The target is a Clp R domain-containing protein from Herbidospora.

Target sequence: MISTVARGVPVFRRGVLRGPVERFLTTNAERVLVLADQEAVAAHAPQVAPEHVMAALLKNGNGVAVLCLRRLGAGPRELADAPQADDPPTTHGITAVLEQARHQAHLLGHRYIGTEHLLLALAEEAPDLLARHGADPATLRRQVVSVLREPVPAGWVWP

Starting binder sequence: QVSEEEFEEAKKEALAKANGRLSDESLRRFDEKFEIVKALARIEGMTLDQVREELIDFVEHLLEEQAQ

Folding the sequences together gives this model.
């Protein structure tokens, strides 16, 4: 089977997670997507957008993504200041973010889609959003790998 | 777009296929899965048939897990 990635390069892919994305989501990733839907409804948005996923990552308060952001120097204030209410809402959905999360899981050799993959997907698909929080994609990827090699910190829950 | 009533009917249909064989823990896990399927149906524009298939597949998965 031949798959095309978001960057337009046709690539024959082995091991890409096949099927609906919900079958691969970790518990924390599932909670994030439910929270993102709730954020969009509360904001009266026409659809779930990347800013709702970012807000949901921070609101969930647990998982690899939040720990990575804290270790990159995003302090508690920056984490509490998820995308500002005065930012214009996007008109795009998150289909590209979900497909990018699948891709990021594949690049890391993972057979699951966790909050870390949603975060890496945001870095690729909505870089301006993450730039406001001081996070660049390459540094985030290194941090994800580092955190996953460590024992689960006390009071945190993976996956 | 799938309505709230249609989601609830799909839920009842999938649980009926279990014929009362799901443990309390499996029922809790099913309820959690149901919420994510609803969110994803809104996000990705899933049809009612796709929602039904996902819920039935998950019931079958839970029954297989219980048999091990």
């Amino acid at each position: 089977m031949i798959s095309t990635v978001a960057r337009g390069v046709p690539v024959f892919r082995r091991g890409v997670l096949r099927g609906p994305v919900e079958r691969f989501l970790t518990t924390n990733a599932e909670r994030v997507l439910v929270l993102a839907d709730q954020e969009a409804v509360a904001a009266h948005a026409p659809q779930v957008a990347p800013e709702h996923v970012m807000a949901a990552l921070l609101k969930n308060g647990n998982g690899v993504a939040v720990l990575c952001l804290r270790r990159l120097g995003a302090g508690p204030r920056e984490l509490a200041d998820a995308p500002q209410a005065d930012d214009p809402p996007t008109t795009h959905g998150i289909t590209a973010v979900l497909e990018q999360a699948r891709h990021q899981a594949h690049l890391l050799g993972h057979r699951y889609i966790g909050t870390e993959h949603l975060l890496l997907a945001l870095a690729e698909e909505a870089p301006d959003l993450l730039a406001r929080h001081g996070a660049d994609p390459a540094t985030l990827r290194r941090q994800v790998v580092s955190v996953l090699r460590e024992p689960v910190p006390a009071g945190w829950v993976w996956p | 777009q799938v309505s709230e009533e249609e989601f609830e009917e799909a839920k009842k249909e999938a649980l009926a296929k279990a014929n009362g064989r799901l443990s309390d823990e499996s029922l809790r896990r099913f309820d959690e899965k149901f919420e994510i399927v609803k969110a994803l149906a809104r996000i990705e524009g899933m049809t009612l048939d796709q929602v039904r298939e996902e819920l039935i597949d998950f019931v079958e998965h839970l029954l297989e897990e219980q048999a091990q």

All structures and binding effects described here are computed predictions, and none has been measured.

The first design applies L27Q/M46Y to the starting binder. L27 has no lasting contact with the target, and M46, in the loop after helix 2, only grazes target E22. The variant is predicted to bind more strongly and becomes the baseline. Y46 lies against target E22 and hydrogen-bonds to it, while Q27 stays out of contact. The pose shifts, and binder E44 no longer sits close to that same target glutamate, so the gain may reflect both the new bond and less repulsion.

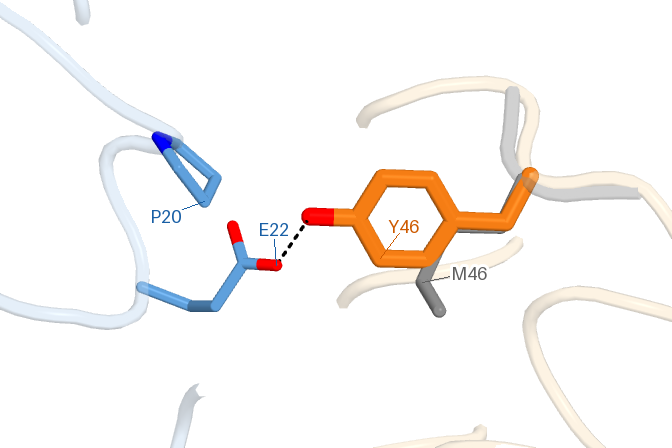
M46Y near target P20 and E22, with the old binder overlaid on the new pose, the old side chain gray, the new one orange and target residues blue. Dashes in these pictures mark polar contacts in a single prediction; the discussion ignores those that don't recur across predictions.

The next design is N19G/E44M. Binder N19 is a loop residue without a stable contact, and E44, on helix 2, rests on target L98. The model suggests tighter binding, and both swaps are kept. The pose moves again, M44 meets target V21, and binder E32 gains a salt bridge to target R31. Methionine probably suits these nonpolar neighbors better than glutamate, though G19 could contribute without touching the target.

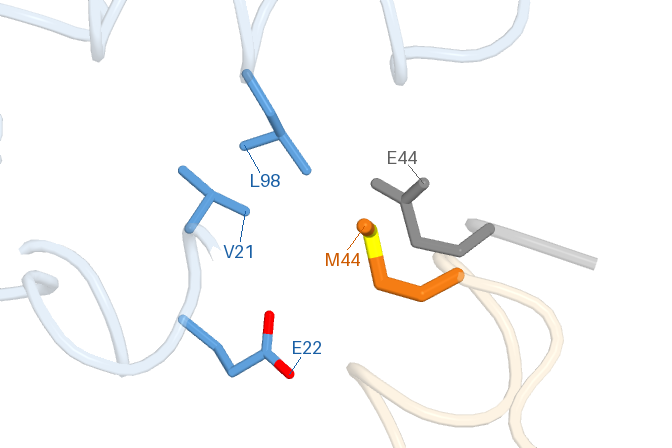
E44M with target V21, E22 and L98.

A39S/L40S/M44G changes helix 2, where A39 touches target V34 and D37, L40 touches target E22, and M44 touches target V21. So edited, the binder is expected to bind far less strongly, and the baseline stays. No reliable pose emerges. The swaps strip away nonpolar surface and put a flexible glycine in the helix, either of which could be costly.

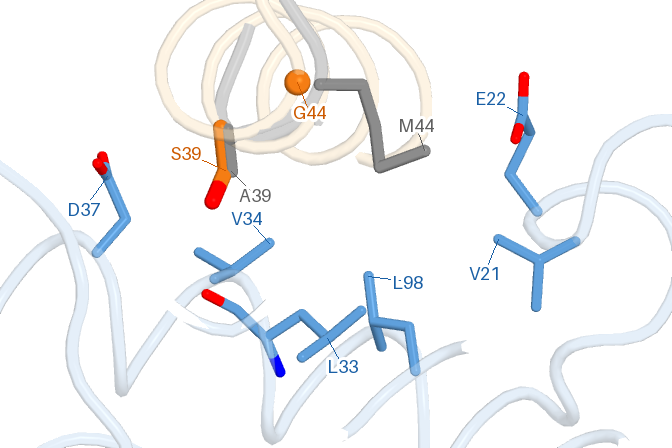
A39S and M44G overlaid on the baseline pose, with target V21, E22, L33, V34, D37 and L98.

L40H/I43L replaces the binder's leucine against target E22 and its isoleucine against target V48 and I94. Predicted binding is far weaker than the baseline's. The model cannot place this binder with confidence. Histidine's polar ring may fit poorly, or leucine's different branching may matter, and the pair does not separate the two.

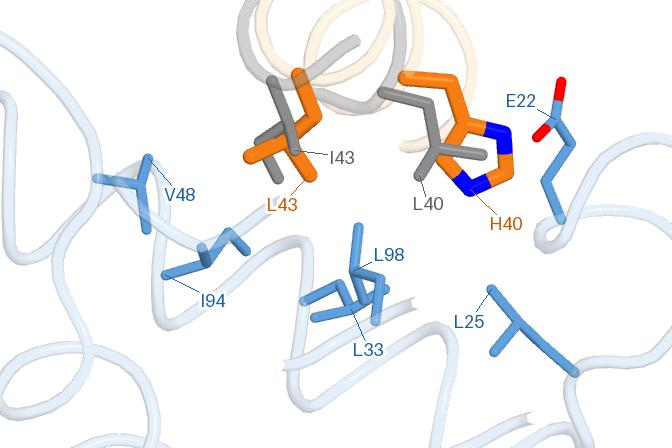
I43L and L40H with target E22, L25, L33, V48, I94 and L98.

In R42D/Q50F, binder R42 starts out salt-bridged to target D37, while Q50, on helix 3, has no persistent contact. The variant is likely to bind much less tightly, according to the model. Its placement is uncertain, but an aspartate facing target D37 would plausibly turn attraction into repulsion. A cost from F50 cannot be excluded.

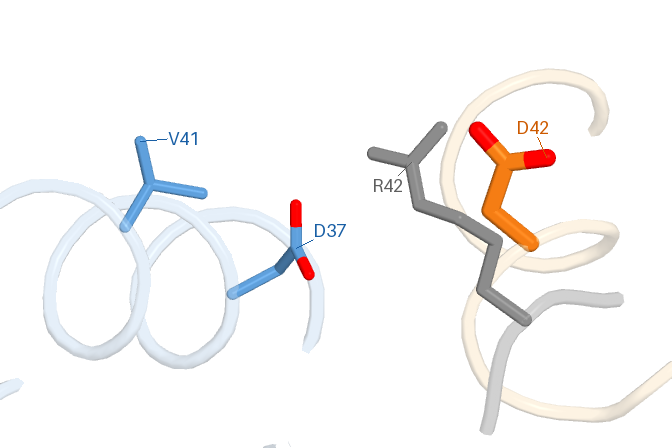
R42D with target D37 and V41.

I36V/I43E alters binder I36, which lies against target E30 and V34, and I43, which meets target V48 and I94. These swaps are predicted to weaken binding greatly. No dependable complex is modelled. Burying a charge among nonpolar target side chains is the likelier problem, although the shorter valine may also lose contact.

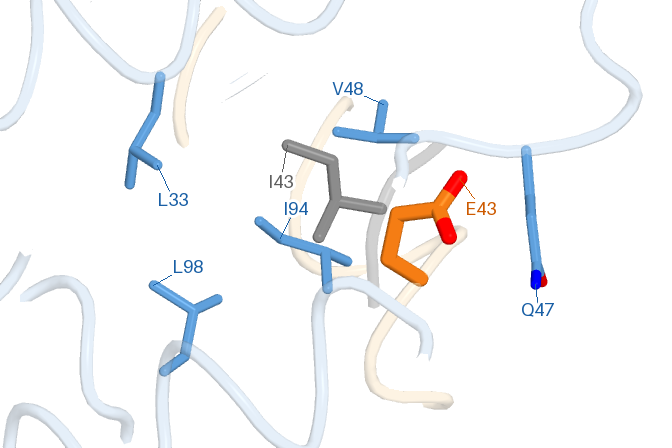
I43E with target L33, Q47, V48, I94 and L98.

L40S/M44Q returns to the binder residues touching target E22 and V21, respectively. The expected result is much weaker binding, and the baseline is unchanged. The pose is again unresolved. Glutamine keeps roughly methionine's length and favors a helix, so lost nonpolar character seems a better explanation here than a loosened backbone.

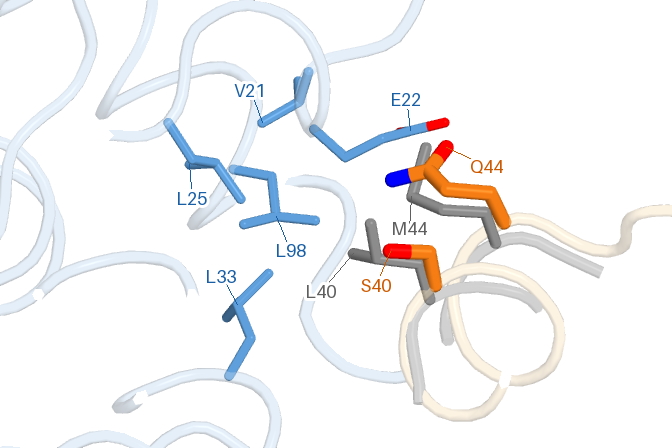
M44Q and L40S with target V21, E22, L25, L33 and L98.

The next design is E35L/I36L/Y46R. Binder E35 only brushes target V34, I36 touches target E30 and V34, and Y46 hydrogen-bonds to target E22. The model points to far tighter binding, making this the new baseline. L35 now sits firmly against target V34, L36 keeps the isoleucine's partners, and R46 forms a salt bridge with target E22. Better cover for the valine and a matched charge for the glutamate probably outweigh the loss of binder E32's bridge to target R31, though no swap can be credited alone.

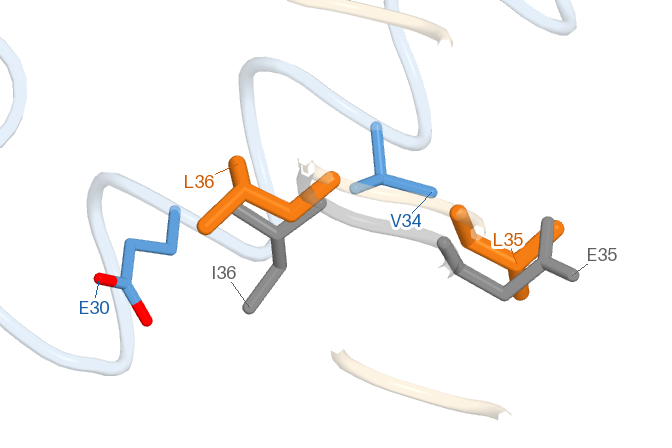
I36L and E35L with target E30 and V34.

L40F/R46Q changes binder residues that both meet target E22, L40 by side-chain contact and R46 through its salt bridge. With these swaps, the binder is expected to bind less strongly than the baseline. F40 keeps the contact and also reaches target L25 and L33, but Q46 holds on to nothing. The wider contact apparently fails to repay the lost charge pair, or the ring carries a cost of its own.

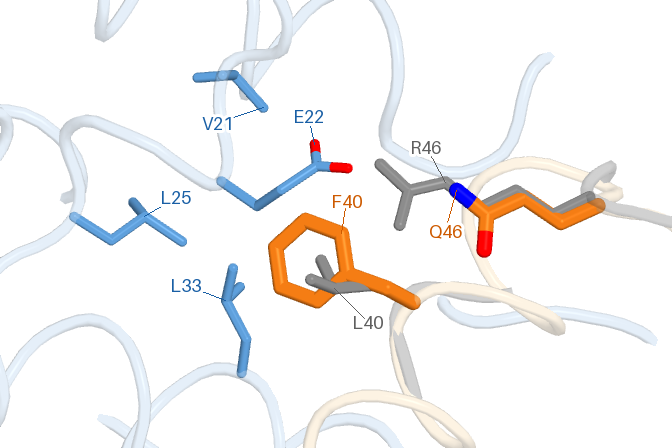
L40F and R46Q with target V21, E22, L25 and L33.

L35F/R42I/I43T replaces the binder's contacts with target V34, with D37, and with V48 and I94, respectively. The variant shows far weaker predicted binding and is set aside. It has no trustworthy pose. Isoleucine cannot form the salt bridge and threonine is smaller and more polar than the residue it replaces, so several losses may add up.

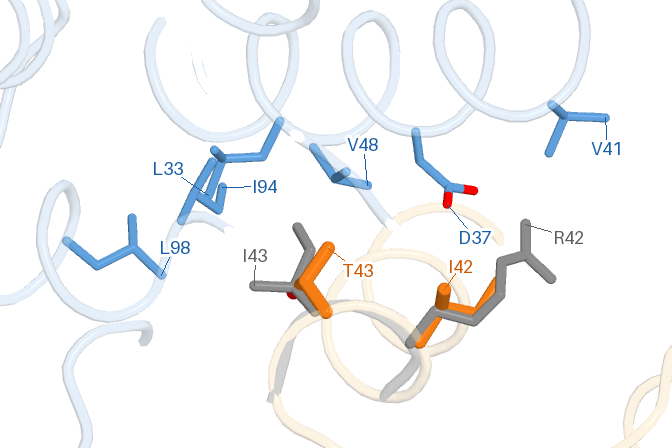
I43T and R42I overlaid on the baseline pose, with target L33, D37, V41, V48, I94 and L98.

In A39H/L40R/R42K, the outgoing A39 sits against target V34 and D37, L40 against target E22, and R42 pairs with target D37. The model suggests a much looser binder and finds no convincing placement. Lysine preserves the charge at 42, so suspicion falls more on crowding by H39 or R40, although lysine may not reproduce arginine's geometry.

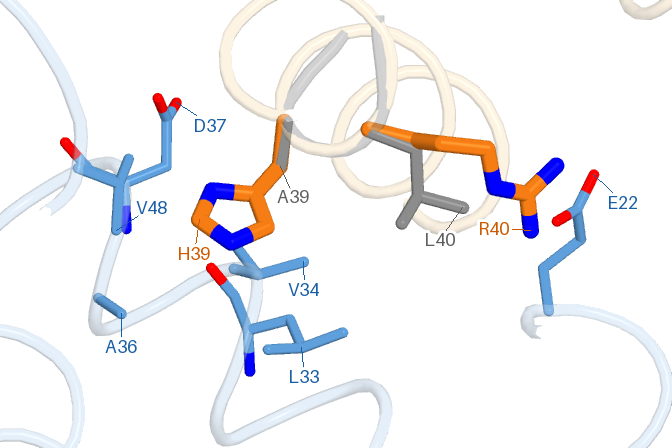
A39H and L40R overlaid on the baseline pose, with target E22, L33, V34, A36, D37 and V48.

L36K/L40K exchanges the binder leucines that touch target E30 and V34, and target E22, respectively. This edit is predicted to make binding weaker. Both lysines form salt bridges with target E30 and retain some of the leucines' contacts, but binder L35 loses target V34. Binder R42 and M44 also settle against target D37 and E22. The new charge pairs probably do not compensate for removing nonpolar side chains from the face of the helix.

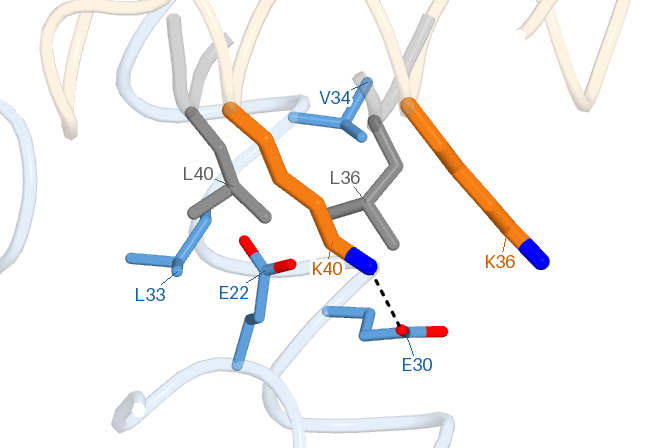
L36K and L40K with target E22, E30, L33 and V34.

L35F/L36Q/R46G alters the binder leucines around target V34, of which L36 also touches target E30, and the arginine paired with target E22. Computed binding falls far below the baseline's. F35 reaches target V34 and Q38, Q36 keeps only V34, and G46 makes no lasting contact. Binder L40 loses target E22, while M44 picks up target E22 and L98. The missing salt bridge and a more polar position 36 are plausible causes.

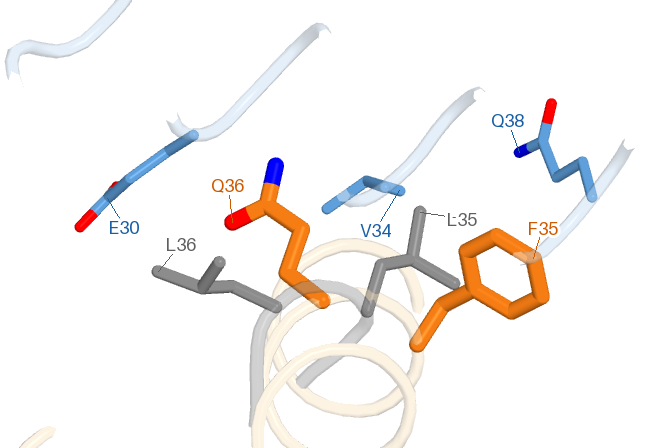
L35F and L36Q with target E30, V34 and Q38.

A39L/L40F changes binder A39, against target V34 and D37, and L40, against target E22. The variant is expected to bind much less tightly. The pose shifts, with L39 moving to target L33 and F40 spreading over target V21, E22, L25, L33 and L98, while binder I43 loses target V48. The extra bulk likely pushes the helix out of its seat, so broader contact at one residue need not mean a better fit.

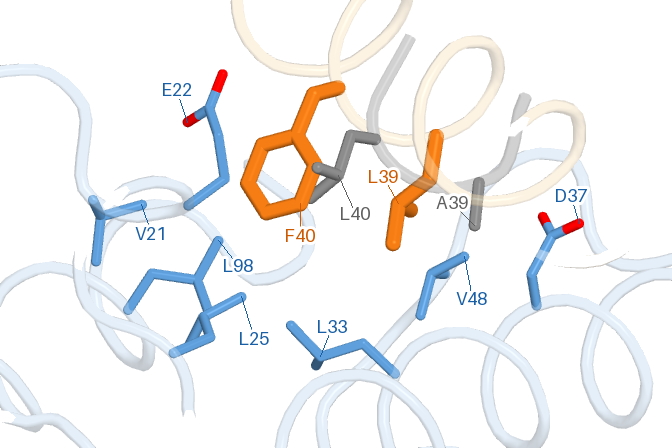
L40F and A39L with target V21, E22, L25, L33, D37, V48 and L98.

L35K/I43F replaces the binder residues lying on target V34 and on target V48 and I94. So edited, the binder is predicted to bind less strongly. K35 still touches target V34. F43 keeps the isoleucine's partners, adds target L33, D37 and L98, and makes a backbone hydrogen bond with target T95. These contacts do not explain the decline, which could come from lysine's charge beside the valine or from an oversized ring.

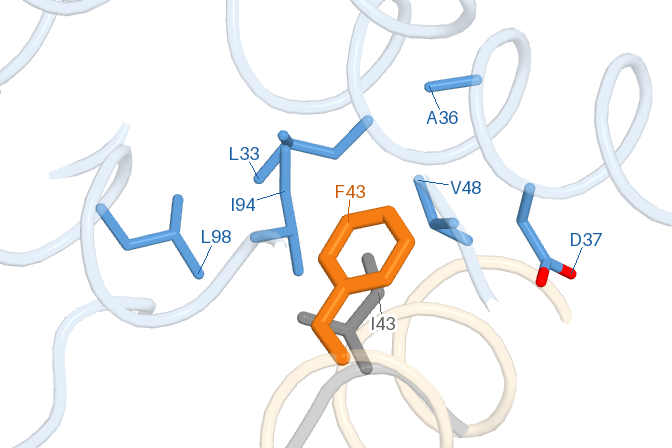
I43F with target L33, A36, D37, V48, I94 and L98.

L35K/L40N changes the binder leucines against target V34 and E22. Modelled binding is weaker than the baseline's. K35 now only skims target V34, and N40 barely reaches target E22 and L33, although binder M44 gains contact with target E22. Polar replacements seem to loosen the fit at both positions.

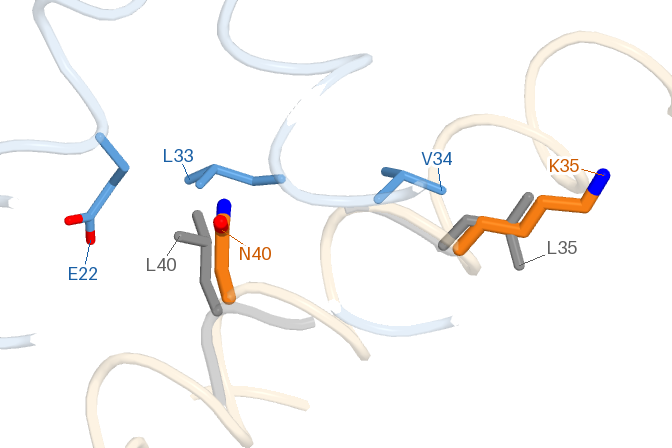
L40N and L35K with target E22, L33 and V34.

In K33R/I43M/M44L, binder K33 has no stable contact, I43 touches target V48 and I94, and M44 touches target V21. The model suggests tighter binding, and the variant becomes the baseline. Binder R33 forms a salt bridge with target E30, and M43 adds target L33 to the isoleucine's partners. L44 turns to target T95 and L98, while binder L40 picks up target V21. Flexible methionine may fill this nonpolar patch better than branched or aromatic side chains, but the swaps share the credit.

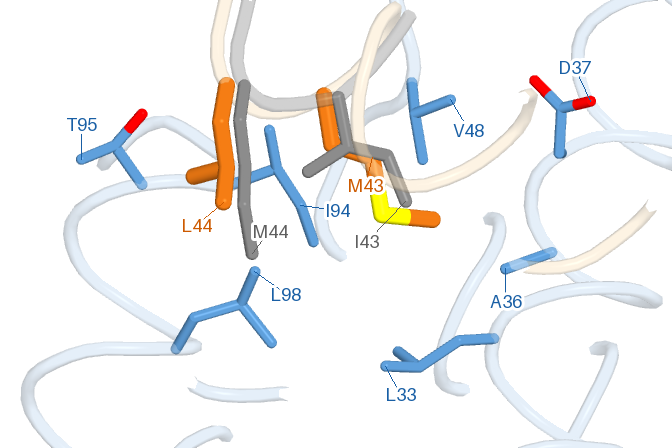
I43M and M44L with target L33, A36, D37, V48, I94, T95 and L98.

That design is the best overall, with a confidently modelled interface and far stronger predicted binding than the start. It carries N19G/L27Q/K33R/E35L/I36L/I43M/E44L/M46R.

Final binder sequence: QVSEEEFEEAKKEALAKAGGRLSDESQRRFDERFLLVKALARMLGRTLDQVREELIDFVEHLLEEQAQ

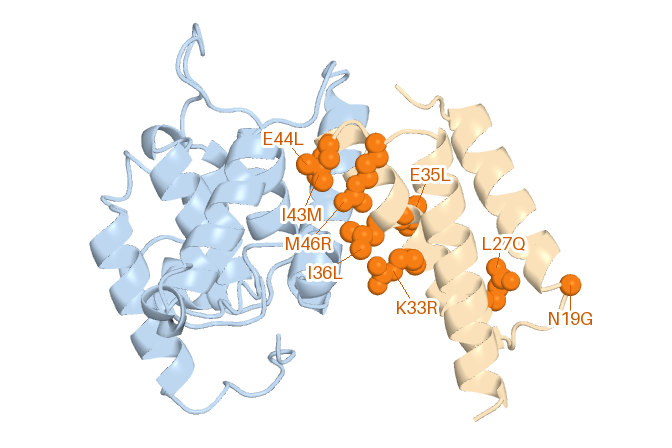
The whole final complex, with the target pale blue, the binder pale orange and side chains that differ from the start as orange spheres.

For this target, the predictions favor a nonpolar face on binder helix 2, bordered by arginines. Every design changes several residues, so the preferences at single positions are inferences. Binder positions 35 and 36 do best with leucines covering target V34, and position 39 with a small alanine against target D37. Position 40 favors leucine beside target V21 and E22, as every design that replaces it fares worse. Position 43 suits methionine among target L33, V48 and I94, and position 44 suits leucine against target T95 and L98. Around these, binder R33, R42 and R46 pair with target E30, D37 and E22, respectively.

The predictions argue against polar or charged residues in that nonpolar face, against extra bulk at 39 and 40, and against giving up the arginines at 42 and 46, even when a variant gains contacts elsewhere. Acidic residues near the target's carboxylates also look unfavorable. Binder E54, which remains close to target E22, is one such position still untested.